Biochemist: The target is a VRR-NUC domain-containing protein from Bacillota: MRERDVEQYLKKQIKDRGGKSWKWTSPGVRGVPDQILTLPNGLVVFVEVKEENGRLRPDQQRVLDVLDALNQDTYVVYGKEGVDNLICDLEAWGMFDNGAR

The starting nanobody, numbered sequentially along its chain, is: QVQLVESGGGLVQAGGSLRLSCAASGIISILSNMGWYRQAPGKERELVAGILLNTGRTYYADSVKGRFTISRDNAKNTVYLQMNSLKPEDTAVYYCAARKNRDANGYYWGQGTQVTVSS

Structural biologist: Every structure and every effect on binding here is computed by modelling the interface, not measured.

Biochemist: Where does the I30S+T55S+K100N mutant land relative to the starting design?

Structural biologist: Far above it in the predictions, so it becomes the running best. In CDR2, T55 only grazes target N71, whereas S55 hydrogen-bonds to target D73 through both backbone and side chain. Nearby, binder L52 gains contact with target L43 and D73, and binder N54 bonds to the target's Q72 backbone. Positions 30 and 100 make no lasting contact before or after. Serine may let the loop settle closer, but this mutant alone cannot assign the credit.

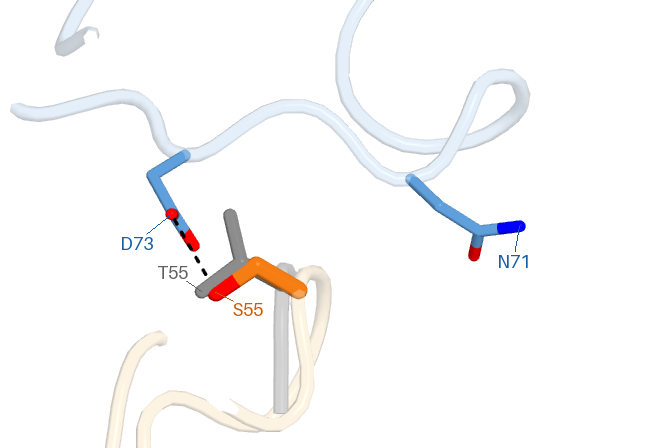
T55S beside target N71 and D73, with the old binder laid onto the new pose, the old side chain gray, the new one orange and target residues blue. Each close-up shows one of several predicted models, with close polar atoms joined by dashes; the discussion ignores those that don't recur across predictions.

Biochemist: Is it correct to say that N54H outperforms the running best?

Structural biologist: No, it is predicted to do far worse. N54 in CDR2 hydrogen-bonds to target D68 and the backbone of Q72. Histidine still lies against D68, N71 and Q72 but makes neither bond, probably because its ring cannot reproduce the amide's geometry.

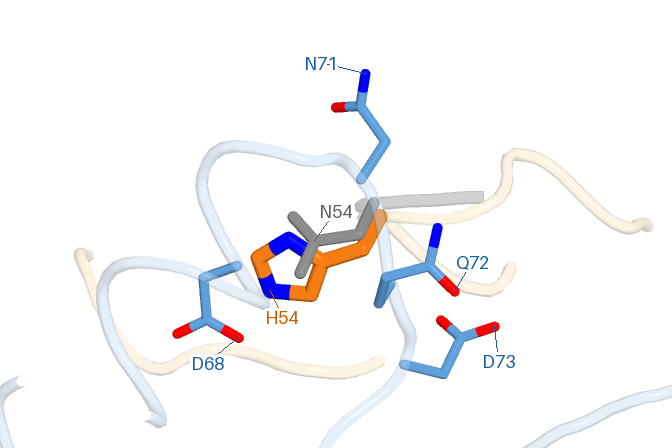
N54H with target D68, N71, Q72 and D73.

Biochemist: Does Y59R leave affinity intact?

Structural biologist: No, predicted affinity drops sharply. Y59 in CDR2 rests on target W93. Arginine keeps that contact and adds others, including a bond to the target's A92 backbone and a salt bridge to D97. But binder L47 leaves target A92, L52 leaves D73, and S55 loses its backbone bond to D73. The new contacts seem to cost the loop its seating.

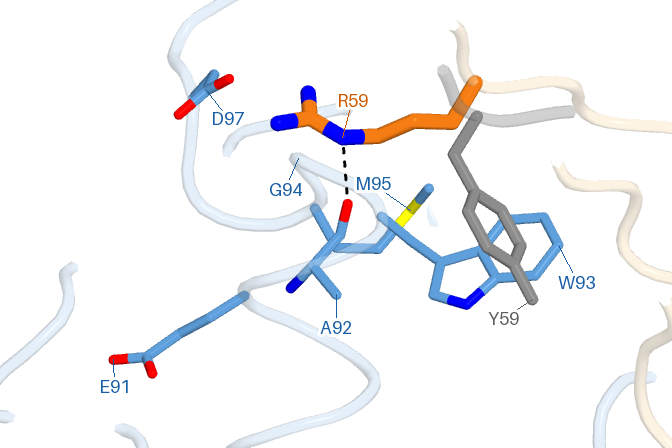
Y59R with target A92, W93, G94 and D97.

Biochemist: Does N54V impair binding?

Structural biologist: Yes, severely, according to the model. Valine touches the same target residues as asparagine, but its side chain cannot hydrogen-bond. The bonds to target D68 and Q72 go, as does the backbone bond from binder S55 to D73. As with histidine, filling the space appears insufficient.

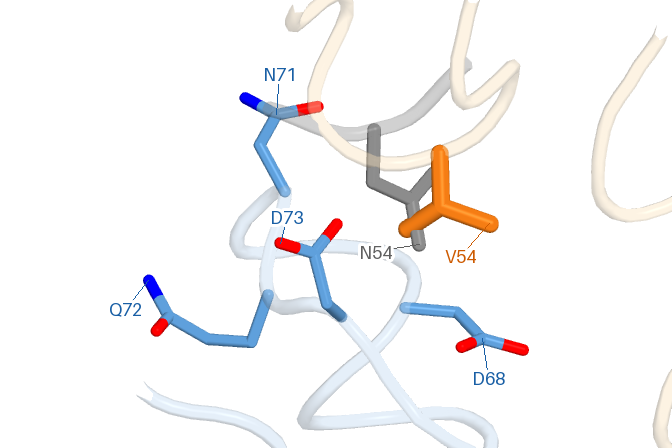
N54V with target D68, N71, Q72 and D73.

Biochemist: Would you estimate that N33M+S55F+R102S improves, impairs or maintains binding?

Structural biologist: It likely impairs it greatly. The model cannot place this mutant reliably, so its contacts are unknown. It replaces CDR1's N33, which touches target W93; S55, which bonds to D73; and CDR3's R102, which forms salt bridges with D65 and D68. Any of these could matter.

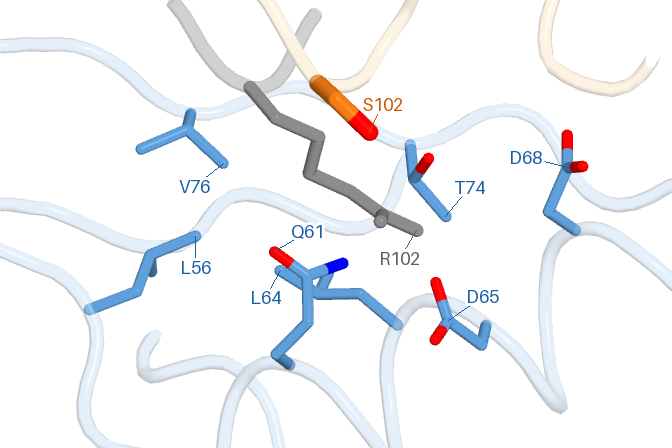
R102S with target L64, D65 and D68 among the surrounding residues.

Biochemist: Should S32T+L52I+D103Y be considered a downgrade?

Structural biologist: Yes, a large predicted downgrade. L52 in CDR2 touches target L43, D73 and W93, while isoleucine keeps only W93, and binder N54 and S55 each lose a hydrogen bond. In CDR1, position 32 loses its faint contact with target T74 and Y75. In CDR3, Y103 trades a light touch on target Y78 for a bond to Q61. A disturbed CDR2 is a plausible cause, though no mutation is isolated.

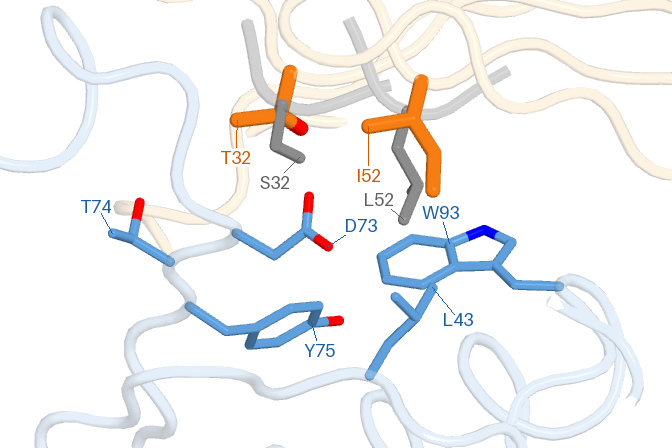
L52I and S32T with target L43, D73, T74, Y75 and W93.

Biochemist: Where does R57Y land relative to the running best?

Structural biologist: Above it, as computed, and it is carried forward. R57 in CDR2 only leans on target L43. Tyrosine covers both L43 and M95 and hydrogen-bonds to the backbone of W93, while binder L52 shifts from L43 to M95. An aromatic ring with a polar tip seems well suited to a greasy patch bordered by exposed backbone.

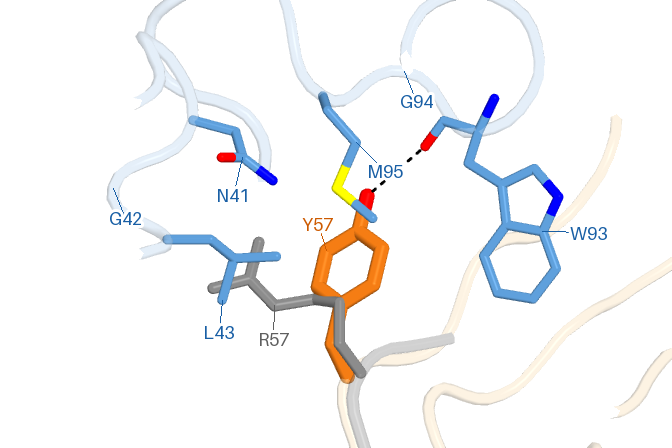
R57Y with target L43, W93, G94 and M95.

Biochemist: Does R102L outperform the running best?

Structural biologist: No, it underperforms in the predictions. R102 lies along target L56 and L64, pairs with D65 and D68, and bonds through its backbone to Y78. Leucine touches only target V76. This acidic stretch of helix probably wants a long, positively charged partner.

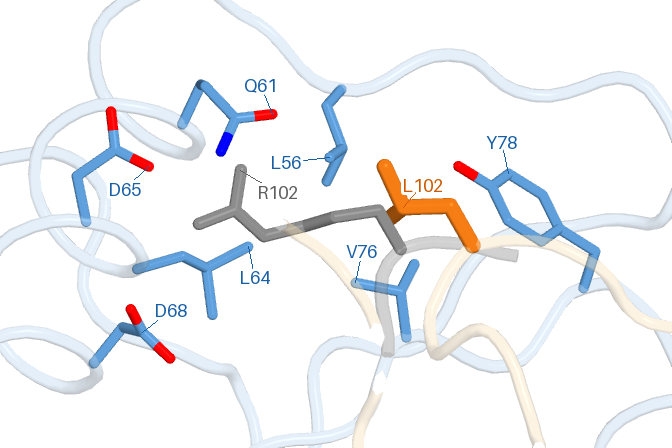
R102L with target L56, L64, D65, D68, V76 and Y78.

Biochemist: Is affinity preserved with Y59M?

Structural biologist: Yes, predicted affinity is about the same, and the running best keeps its tyrosine. Methionine gives up the bond to the target's A92 backbone and the contact with G94, but stays on W93. Taken with Y59R, this suggests that an uncharged side chain against W93 matters more than that bond.

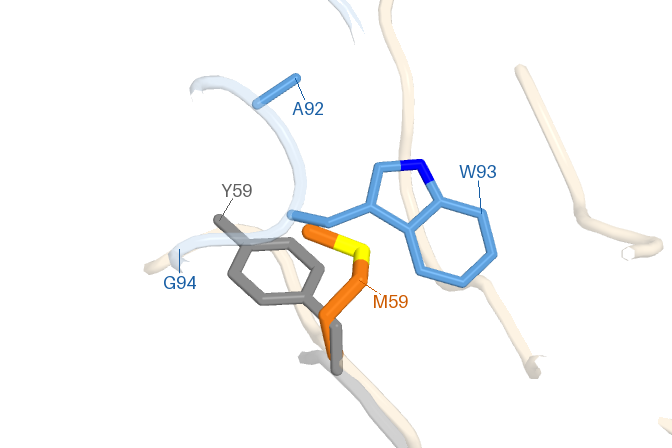
Y59M with target A92, W93 and G94.

Biochemist: Does S55N impair binding?

Structural biologist: Yes, the predicted loss is large. Asparagine still hydrogen-bonds to target D73, but the bond from the binder's backbone disappears, and binder L52 loses D73 too. The larger side chain may hold the loop too far away.

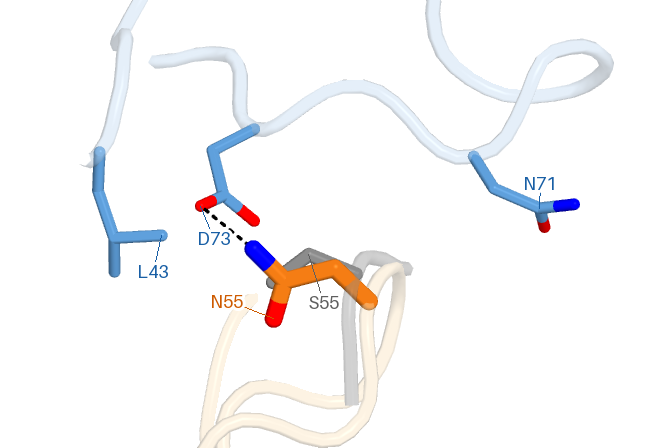
S55N with target L43, N71 and D73.

Biochemist: What do you estimate for N33R: improved, impaired or maintained binding?

Structural biologist: Likely much impaired. Arginine keeps asparagine's contact with target W93 and adds a salt bridge to D73 and a bond to Y75. Meanwhile binder L52 loses D73, N54 loses its bond to D68, and S55 loses its backbone bond to D73. Arginine apparently intrudes where CDR2 already engages the target.

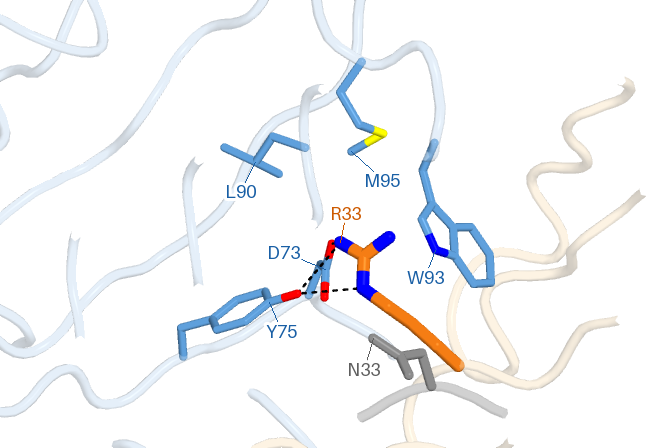
N33R with target D73, Y75 and W93.

Biochemist: Would Y57K count as a downgrade?

Structural biologist: Yes, a steep one in the model. Lysine retains target M95 but loses L43 and the bond to the W93 backbone, and binder Y107 lets go of target D89. A thin, charged chain is presumably a poor substitute for the ring on this patch.

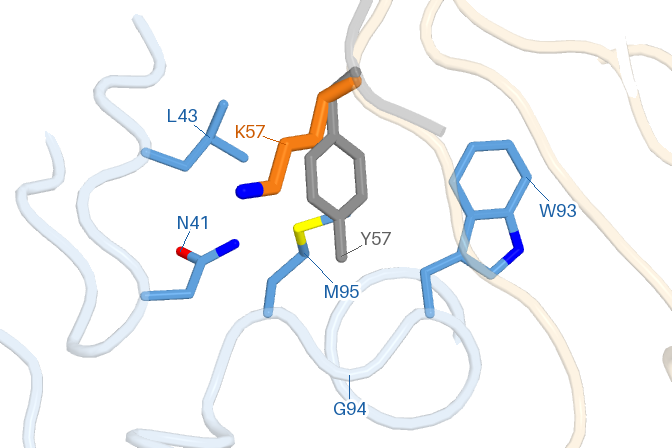
Y57K with target L43, W93 and M95.

Biochemist: How does N33S+G50A+R99Y compare with the running best?

Structural biologist: It is predicted to fall below it. S33 still touches target W93, and A50 in CDR2 meets it more fully than glycine does. In CDR3, Y99 gains contact with target Y75 and a bond to the V76 backbone, but gives up arginine's salt bridge to D89. That lost charge pair could explain the result, though the mutations are not separated.

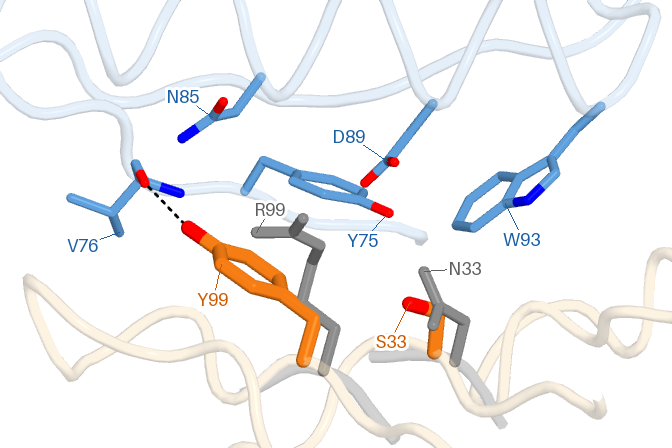
R99Y and N33S with target Y75, V76, D89 and W93.

Biochemist: Is it fair to say that L52P beats the running best?

Structural biologist: No, it does far worse computationally. Leucine spans target D73, W93 and M95, whereas proline reaches only W93, and binder N54 loses its bond to D68. Proline is shorter and constrains the backbone, and either feature could unsettle the loop.

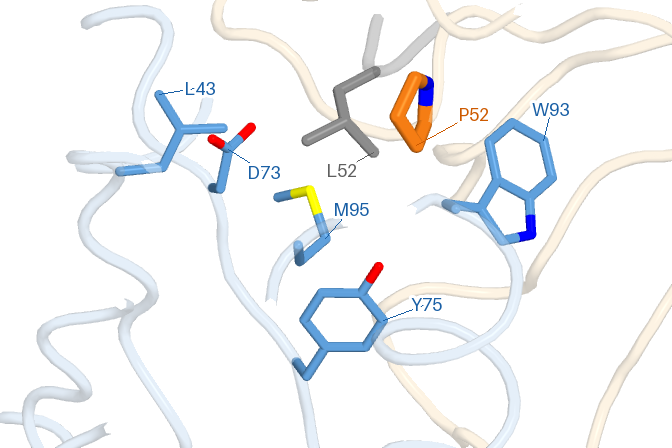
L52P with target D73, W93 and M95.

Biochemist: Does L52N leave affinity intact?

Structural biologist: No, the expected affinity falls a long way. Asparagine hydrogen-bonds to target D73 but abandons W93 and M95, and binder S55 loses both its bonds to D73. Together with proline, this points to a need for leucine's nonpolar reach.

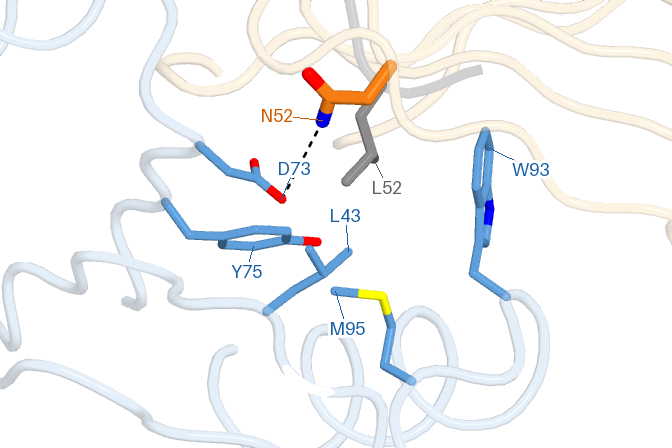
L52N with target D73, W93 and M95.

Biochemist: Does S55T harm binding?

Structural biologist: Yes, modelled binding is weaker. Restoring threonine removes both bonds to target D73, leaving only glancing contact with N71 and D73. Even an extra methyl seems to prevent a close approach. This single change supports the idea that T55S supplies at least part of the first mutant's gain.

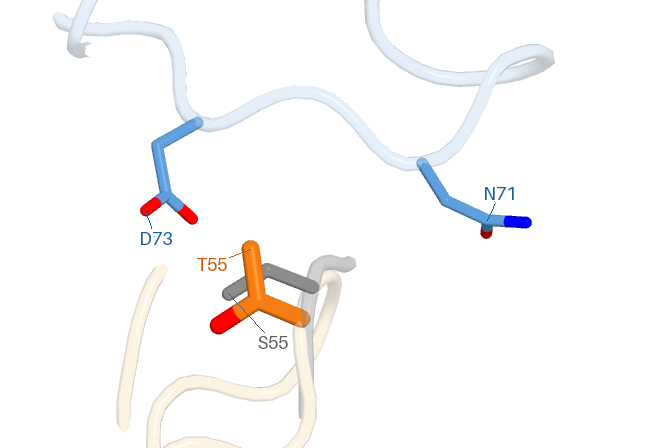
S55T with target N71 and D73.

Biochemist: Would Y57L improve, impair or maintain binding?

Structural biologist: It likely impairs it badly. Leucine keeps target M95 but loses L43 and the bond to the W93 backbone, much as lysine does. Hydrophobicity alone looks insufficient. Of the residues tried here, only tyrosine makes all of these contacts.

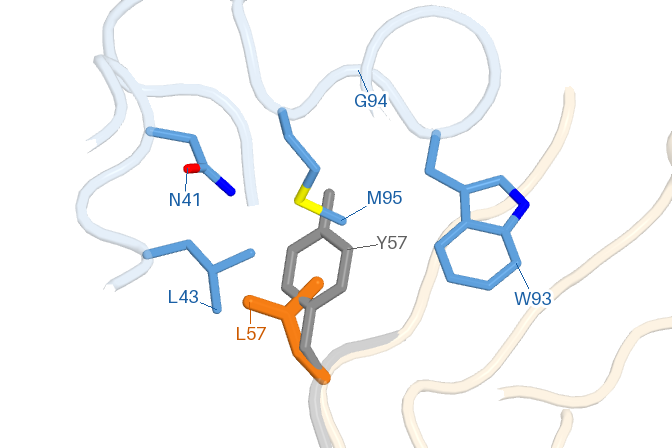
Y57L with target L43, W93 and M95.

Biochemist: Should I28T be considered a downgrade?

Structural biologist: No, it is a predicted upgrade and becomes the running best. Neither residue at this CDR1 position makes sustained contact with the target. Further along the loop, S32 gains a bond to the target's T74 backbone and contact with Y75, and N33 bonds to Y75, while binder N101 releases target T74 and V76. The effect may be indirect, but similar CDR1 contacts appear with Y57K, so they do not fully explain it.

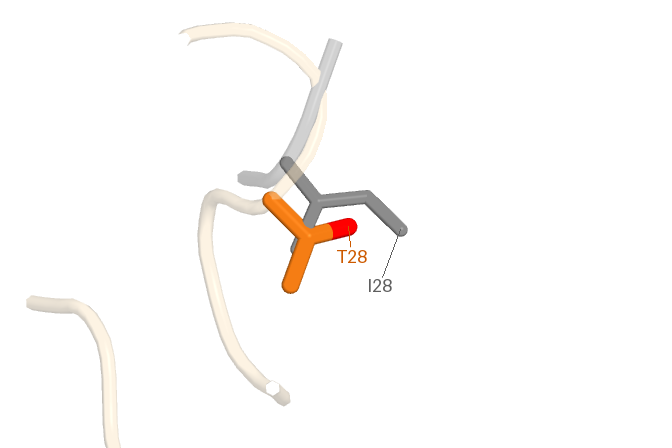
I28T, with no target residue close enough to be drawn.

Biochemist: Which design is best overall?

Structural biologist: The one carrying I28T+I30S+T55S+R57Y+K100N, which has a confidently modelled interface and is predicted to bind far better than the start: QVQLVESGGGLVQAGGSLRLSCAASGITSSLSNMGWYRQAPGKERELVAGILLNSGYTYYADSVKGRFTISRDNAKNTVYLQMNSLKPEDTAVYYCAARNNRDANGYYWGQGTQVTVSS

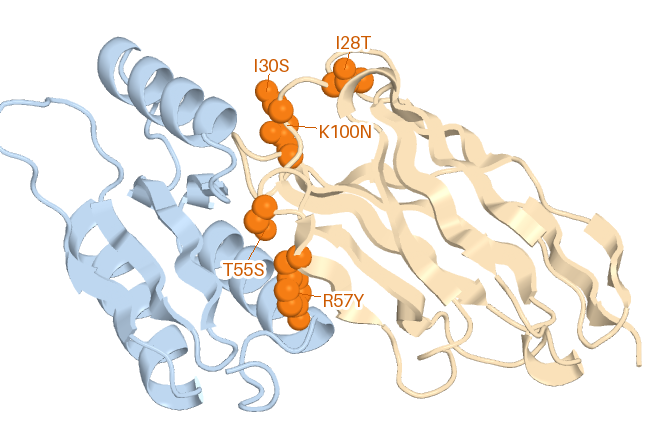
The whole final complex, with the target pale blue, the binder pale orange and the side chains that differ from the start as orange spheres.

Biochemist: What does this target want from a binder?

Structural biologist: The predictions favor a closely seated CDR2. Against the target's polar surface at D68, Q72 and D73, they prefer asparagine at binder position 54 and a small serine at 55. Against the nonpolar patch of target L43, W93 and M95, they prefer leucine at 52, tyrosine at 57, and tyrosine or methionine at 59.

In CDR3 they favor arginine at 102 facing target D65 and D68 and, less certainly, arginine at 99 facing D89. Binder A104 and N105 also hydrogen-bond around target V76, G82 and N85, though neither is varied. In CDR1, threonine is preferred to isoleucine at 28, away from the interface, and asparagine at 33 fits beside target Y75 and W93.

The predictions argue against extra bulk at binder position 55, proline or asparagine at 52, histidine or valine at 54, lysine or leucine at 57, and arginine at 33 or 59. Above all, they disfavor buying a new salt bridge or hydrogen bond at the cost of CDR2's hold on target D73.